Q: The target is a MarR family DNA-binding transcriptional regulator from Actinomycetes.

Target sequence: MSRPEHPRHLLDREIHSPVRLSIMALLVTAEQVEFRRVRDTVEVSDSALSKHISTLESVGYVEVRKGNVDGRPRTWLSATPLGRSAYESHLAALDAIIGRP

Starting binder: SKKMSAEEALRSFERLQRRILRFLFEENGLLSEEEREELIDEIIKEAIGKGRKIIERIEDNDEVLYYVMYVGFASFQRIIAKAR

In silico complex, binder last:
């Protein structure tokens, strides 16, 4: 750990948000989760969640899959391998900054 | 009837964090419901305690919420790693 930079410089800005951290935690833990279930779990509006998902999708952390169930559109979310790795690295960086209990 | 304090905001975030932790433990499926609730209570108490120390120095509620959320998720990760 003799790197010249402080560990907090390793923090992923796309995950450094209470809502986006929570989204990544859900998607890394489950294989995939329906948009509505993520929305309800983190308690945000449709539009707010859509914006957060767009951000995470744009950096390659989340994959969006559209489907149809009984004629109704449904959207499924999952963490990509890159997103899982980024989330795990982010938590490790925070552990180094805040301390290990 | 009153403006929400940092302490009231932290309690509101406690409810949200507990909701998320229940989801995470249920998806993992390793522990009984009683064991899950006991661990969630411990995680929340630790996170709130640490969050209160940050409130005294920082007035940004988003930063306090982020810290509390981080503590909870890190603790969950450690618990699941030990259970496997």
């Amino acid at each position: 750990m003799s790197r010249p930079e402080h560990p907090r410089h390793l923090l992923d800005r796309e995950i450094h948000s209470p809502v986006r951290l929570s989204i990544m935690a859900l998607l890394v833990t489950a294989e995939q989760v329906e948009f509505r279930r993520v929305r309800d779990t983190v308690e945000v509006s449709d539009s707010a969640l859509s914006k957060h998902i767009s951000t995470l999708e744009s950096v390659g952390y989340v994959e969006v899959r559209k489907g149809n169930v009984d004629g109704r559109p449904r959207t499924w979310l999952s963490a990509t391998p890159l997103g899982r790795s980024a989330y795990e690295s982010h938590l490790a960086a925070l552990d180094a900054i805040i301390g290990r209990p | 009837s009153k403006k929400m304090s940092a302490e009231e905001a932290l309690r509101s975030f406690e409810r949200l964090q507990r909701r998320i932790l229940r989801f995470l433990f249920e998806e993992n499926g390793l522990l009984s419901e009683e064991e899950r609730e006991e661990l969630i209570d411990e995680i929340i108490k630790e996170a709130i305690g640490k969050g209160r120390k940050i409130i005294e120095r920082i007035e940004d509620n988003d930063e306090v919420l982020y810290y509390v959320m981080y503590v909870g998720f890190a603790s969950f990760q450690r618990i699941i790693a030990k259970a496997r």

A: All the structures and changes in binding that follow are computed, and none is measured.

Q: Does Y66S, in the binder's third helix, reduce predicted binding?

A: Yes, it reduces it. The tyrosine lies against the target's H16, S17, P18, L21, H90 and L94 and hydrogen-bonds to H90. Serine loses that bond and only grazes the patch, so it is probably too small and polar to cover this partly greasy surface.

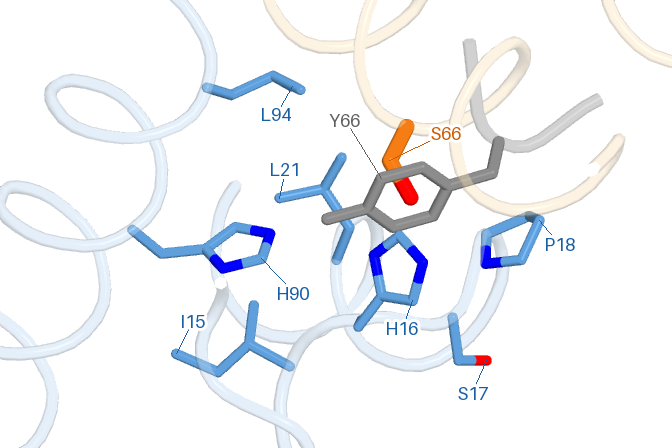
Y66S beside target H16, P18, L21, H90 and L94, with the old side chain gray, the new one orange and the target's residues blue. Throughout, dashed lines are the polar contacts of just the one model drawn; only those that persist from model to model count as bonds in the text.

Q: Is predicted binding impaired by R15Y, E27Q and F76Y together?

A: Yes, impaired. In the first helix, binder R15 trades its salt bridge with target E43 for a hydrogen bond and packing. Binder Q27 still touches target A30 but lacks the glutamate's bridge to R37. Y76, in the third helix, keeps the contact with target T29. Losing charge pairs is a plausible cause, though no swap is isolated.

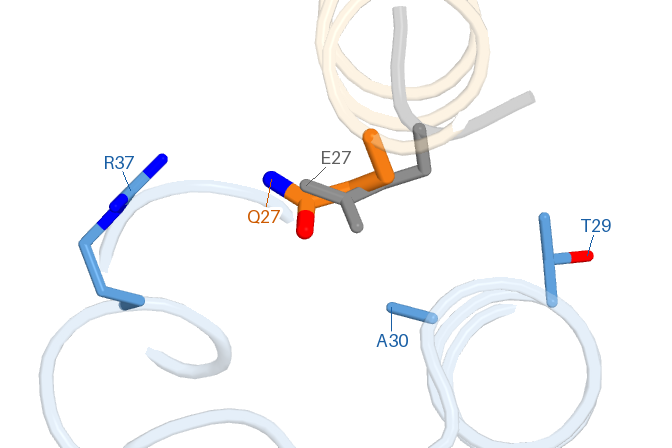
E27Q with target T29, A30 and R37.

Q: In which direction do R15A, R19L and Y70K push predicted binding?

A: Steeply downward, and the binder can no longer be placed reliably. The swaps remove both first-helix arginines that pair with target E43, along with a third-helix tyrosine that covers target L91 and L94 and hydrogen-bonds to D95. Lysine seems ill suited to those leucines, but the blame cannot be divided.

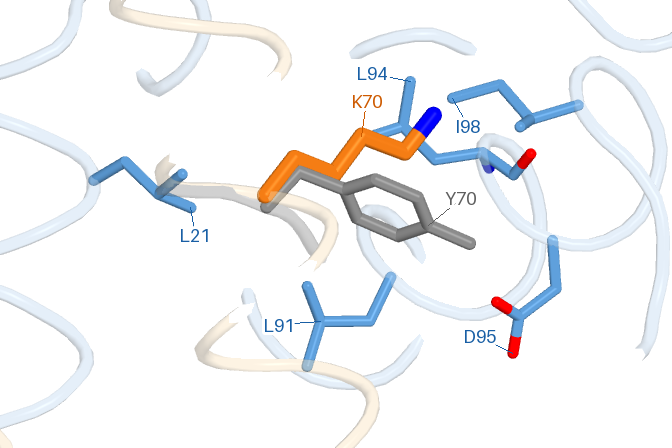
Y70K, laid onto the earlier design's pose, with target L91, L94, D95 and I98.

Q: Is the D62E candidate predicted to be a stronger or weaker binder than the incumbent?

A: Stronger, so it becomes the incumbent. The aspartate, in the third helix, only brushes target P18, and the glutamate makes no lasting contact, so the interface does not explain the gain. Glutamate generally suits a helix better than aspartate, which might contribute.

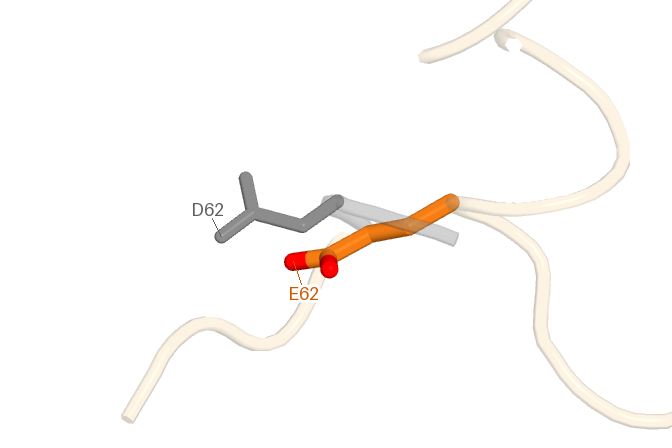
D62E, with no target residue close enough to draw.

Q: Is the I20V candidate expected to bind less or more avidly than the incumbent?

A: Much less avidly. The first-helix isoleucine skims target S22, L26, T41 and V42. The shorter valine settles against L26, and binder E63 gains a salt bridge with target R8. These contacts do not account for so large a drop.

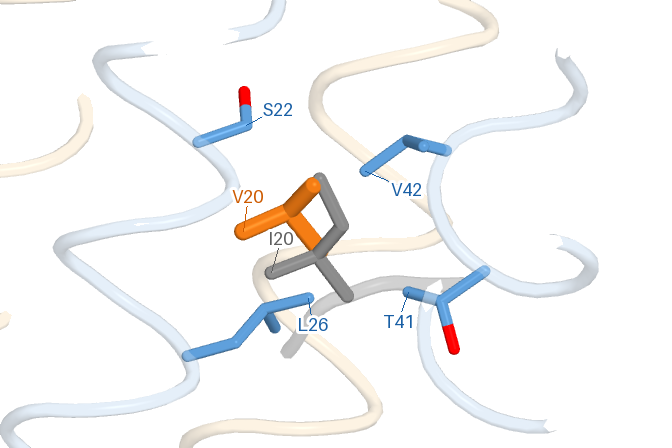
I20V among target S22, L26, T41 and V42.

Q: Do L16Y, Y66T and F76Q reduce predicted binding?

A: Yes, severely, and no trustworthy arrangement of the complex emerges. In the incumbent, binder L16 rests against target V42 and E43, Y66 covers the patch around target P18, and F76 meets target T29. Each replacement changes size or adds polarity where nonpolar contact seems useful, but any of them could be responsible.

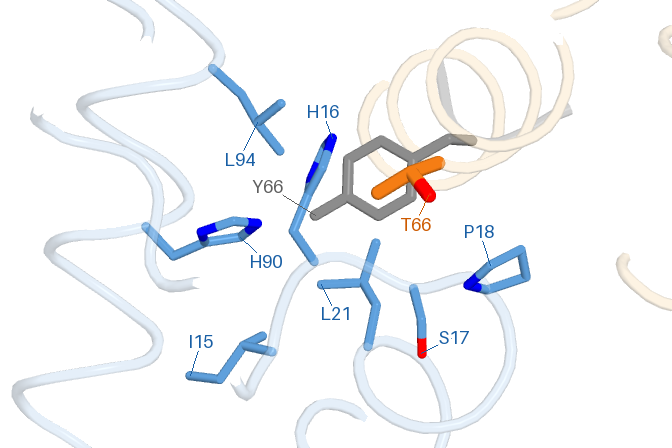
Y66T with target H16, P18, L21, H90 and L94.

Q: Is predicted binding impaired by K50R, Y66I and Q77R?

A: Not at all; it's enhanced, and all three carry forward. Binder R50, in the second helix, hydrogen-bonds to the backbone of target G99 and touches P101. Binder R77, in the third, forms a salt bridge with target E88 and lies along L91. Neither predecessor had a steady contact. I66 gives up target L21 and H90 but keeps H16, S17, P18 and L94, while binder Y67 gains a hydrogen bond to target R8 and contact with L94 and I97. The credit is shared, though position 66 evidently can do without a ring.

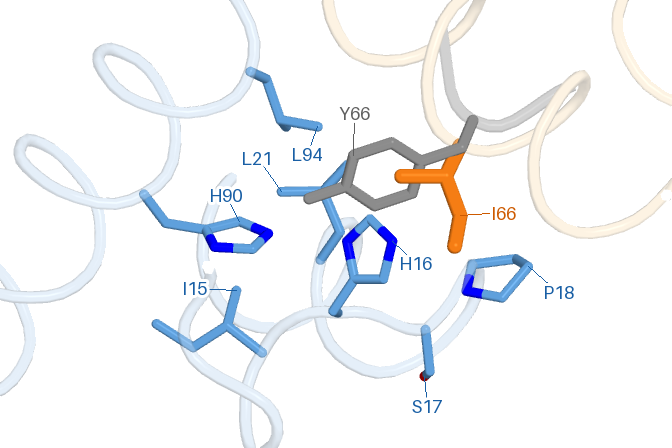
Y66I with target H16, S17, P18, L21, H90 and L94.

Q: In which direction does E63G push predicted binding?

A: Downward. This third-helix glutamate hydrogen-bonds to target H16, and glycine offers no replacement. Binder Y67 also loses its new contacts with target R8, L94 and I97. Glycine's flexibility may loosen this stretch of helix, compounding the missing bond.

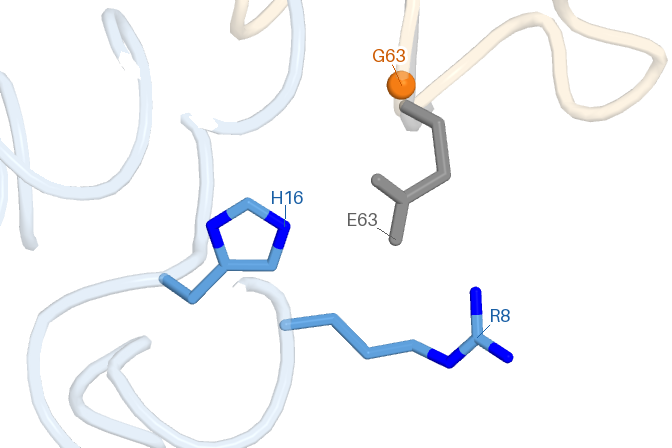
E63G near target R8 and H16.

Q: Is the F76M candidate a stronger or weaker binder than the incumbent, as modelled?

A: Weaker. The phenylalanine rests against target T29, whereas methionine finds no stable contact. A rigid ring probably holds that spot better than a flexible chain. The candidates carrying tyrosine or glutamine here also fall short, though both include other swaps.

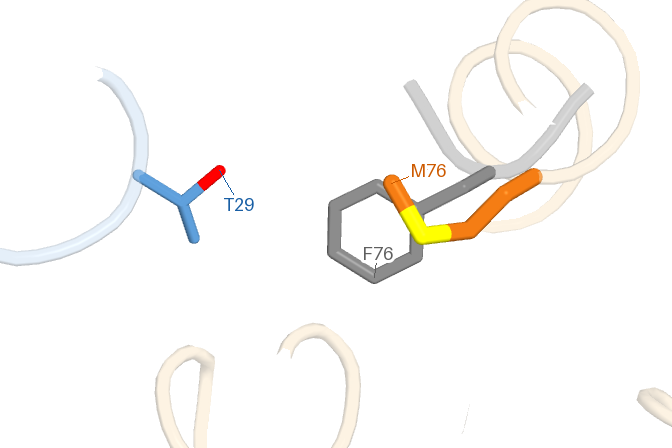
F76M beside target T29.

Q: Is the F73I candidate expected to bind less or more avidly than the incumbent?

A: More avidly, and it takes over. The third-helix phenylalanine contacts target L21, S22 and A25. Isoleucine keeps only L21, but binder I20 now reaches target S22. A more compact hydrophobic residue may let the neighbouring helices settle better against the target.

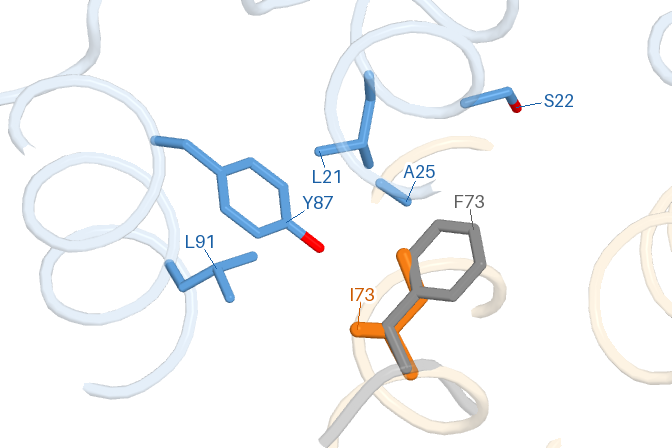
F73I among target L21, S22, A25, Y87 and L91.

Q: Does K82A reduce predicted binding?

A: No, binding holds, and the incumbent stays. Neither residue engages the target from this spot near the end of the third helix. Elsewhere, a hydrogen bond from binder R57 to the backbone of target R100 disappears at no evident cost.

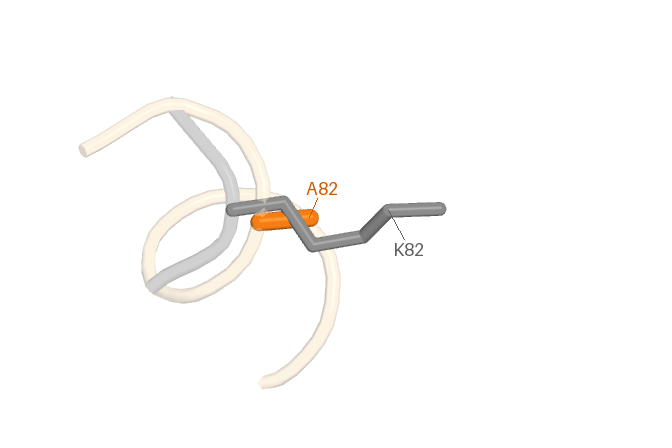
K82A, with no target residue near enough to show.

Q: Is predicted binding impaired by L24M?

A: No, it's preserved, though the swap is not kept. The first-helix leucine touches target L26 and T29, while methionine retains only T29, and binder R57's backbone bond again drops out. The position appears to tolerate either nonpolar chain.

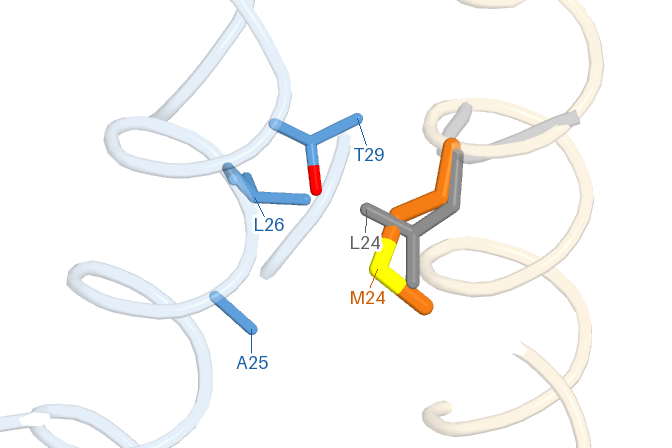
L24M with target A25, L26 and T29.

Q: In which direction do R19E, F23Y and Y70H push predicted binding?

A: Downward. Binder R19 bridges to target E43, touches T41 and hydrogen-bonds to the backbone of D40. Glutamate instead puts a negative charge beside E43, which likely repels it. Y23, also in the first helix, keeps target L26, V33 and R37 but exchanges A30 for T41, and binder E27 loses A30 too. H70 keeps the hydrogen bond to target D95 yet no longer reaches I98. The charge reversal is a natural suspect, but it is not tested alone.

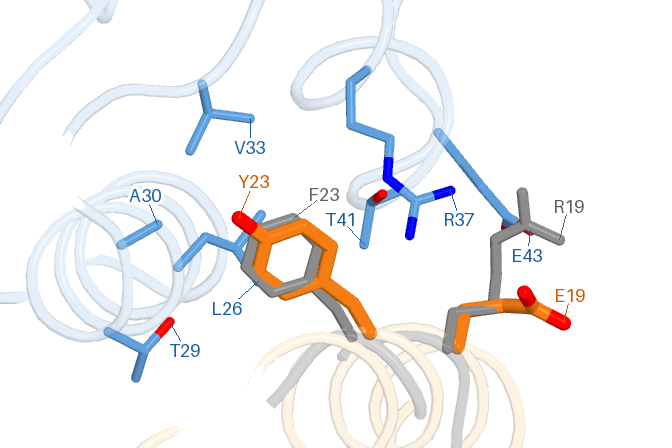
F23Y and R19E with target L26, A30, V33, R37, T41 and E43.

Q: Is the M69I candidate predicted to be stronger or weaker than the incumbent?

A: Neither, about on par, so methionine stays. This third-helix position keeps target P18 and trades S22 for L21. Binder I73 picks up target A25, while binder R57 loses its backbone bond. The changes seem to balance.

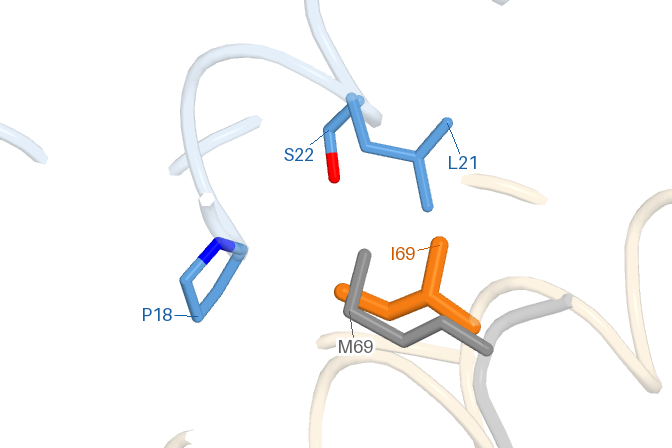
M69I beside target P18, L21 and S22.

Q: With L16I, I20V, I44T and Y70F, is the candidate expected to bind less or more avidly?

A: More avidly, and all four enter the incumbent. Binder I16 adds target E43 to its contact with V42, V20 only grazes the target, and T44, in the second helix, stays out of contact like its predecessor. F70 still covers target L91, L94, D95 and I98 without the hydrogen bond to D95, suggesting that the ring matters more than the hydroxyl.

Binder F13, R15 and L24 gain packing with target P18, E43 and A25, respectively. Binder E26 loses a salt bridge to target R37, Y67 loses target L94, and R57 loses its backbone bond. No swap can claim the gain, and I20V, so damaging alone earlier, apparently depends on its surroundings.

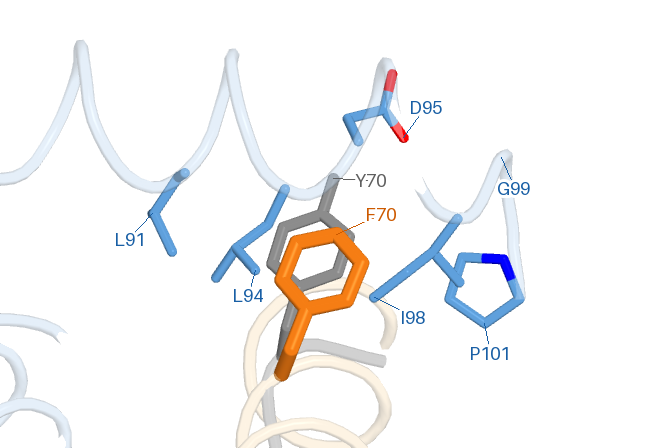
Y70F with target L91, L94, D95 and I98.

Q: Do F23Y, R50E, E62D and I73S reduce predicted binding?

A: Yes, greatly. Binder Y23 loses target A30, E50 lets go of target P101, and D62 keeps target P18. Serine at 73 gives up isoleucine's hold on target L21, A25 and L91, merely brushing A25 and Y87. Binder F13, L24 and E27 also shed contacts, while R19, E26 and M69 gain some. Stripping hydrophobic cover at 73 plausibly hurts, but the other swaps may too.

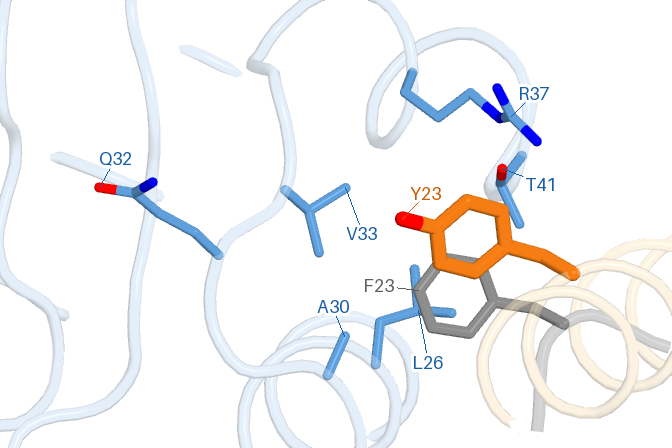
F23Y with target L26, A30, V33 and R37.

Q: Is predicted binding impaired by E26Q, N28H and E62A?

A: No, it's preserved, and the incumbent stays. In the first helix, position 26 only skims target R37 either way, H28 drops a faint contact with target T29, and binder E27 loses T29 as well. Alanine at 62 touches target P18, as the glutamate does by now, so the charge there seems dispensable.

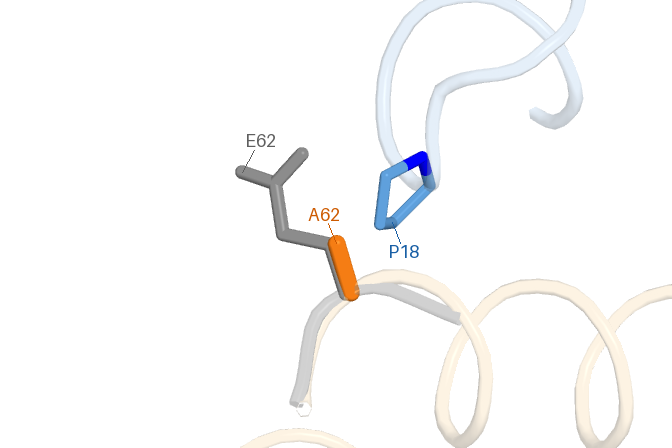
E62A beside target P18.

Q: Which design comes out best, and what does this target want from a binder?

A: The best carries L16I, I20V, I44T, K50R, D62E, Y66I, Y70F, F73I and Q77R. It is predicted to bind far better than the start, with a confidently modelled interface.

Final sequence: SKKMSAEEALRSFERIQRRVLRFLFEENGLLSEEEREELIDEITKEAIGRGRKIIERIEDNEEVLIYVMFVGIASFRRIIAKAR

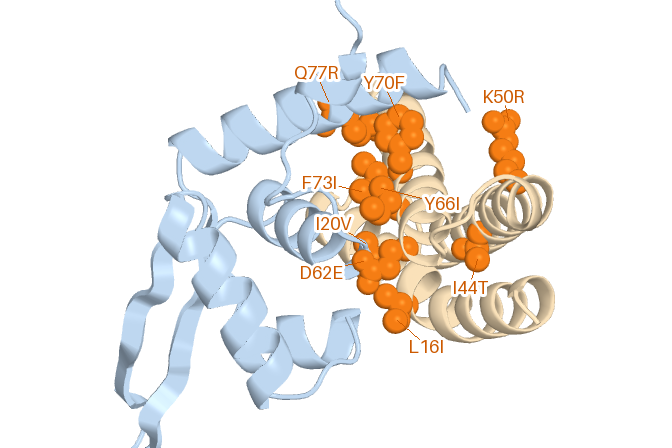
The final complex, with the target pale blue, the binder pale orange and the side chains that differ from the start as orange spheres.

A: The predictions favor a hydrophobic face on the binder's third helix: a sizeable residue such as isoleucine at 66 against target P18 and L94, phenylalanine at 70 over L91, L94 and I98, and isoleucine at 73 against L21 and A25. Phenylalanine is preferred at 76. On the first helix, they favor nonpolar residues at 16, 23 and 24, facing target V42, V33 and L26.

Around these, they favor complementary polar groups: binder R15 and R19 with target E43, E27 with target R37, R77 with target E88, and E63 with target H16. Binder R50 reaches target P101. Most of these are tested only in combination, so their individual worth is uncertain.

The predictions disfavor small polar residues at 66 or 73, lysine at 70, glycine at 63, methionine at 76 and a negative charge beside target E43. Shortening position 20 calls for caution, since its effect appears to hinge on the rest of the design.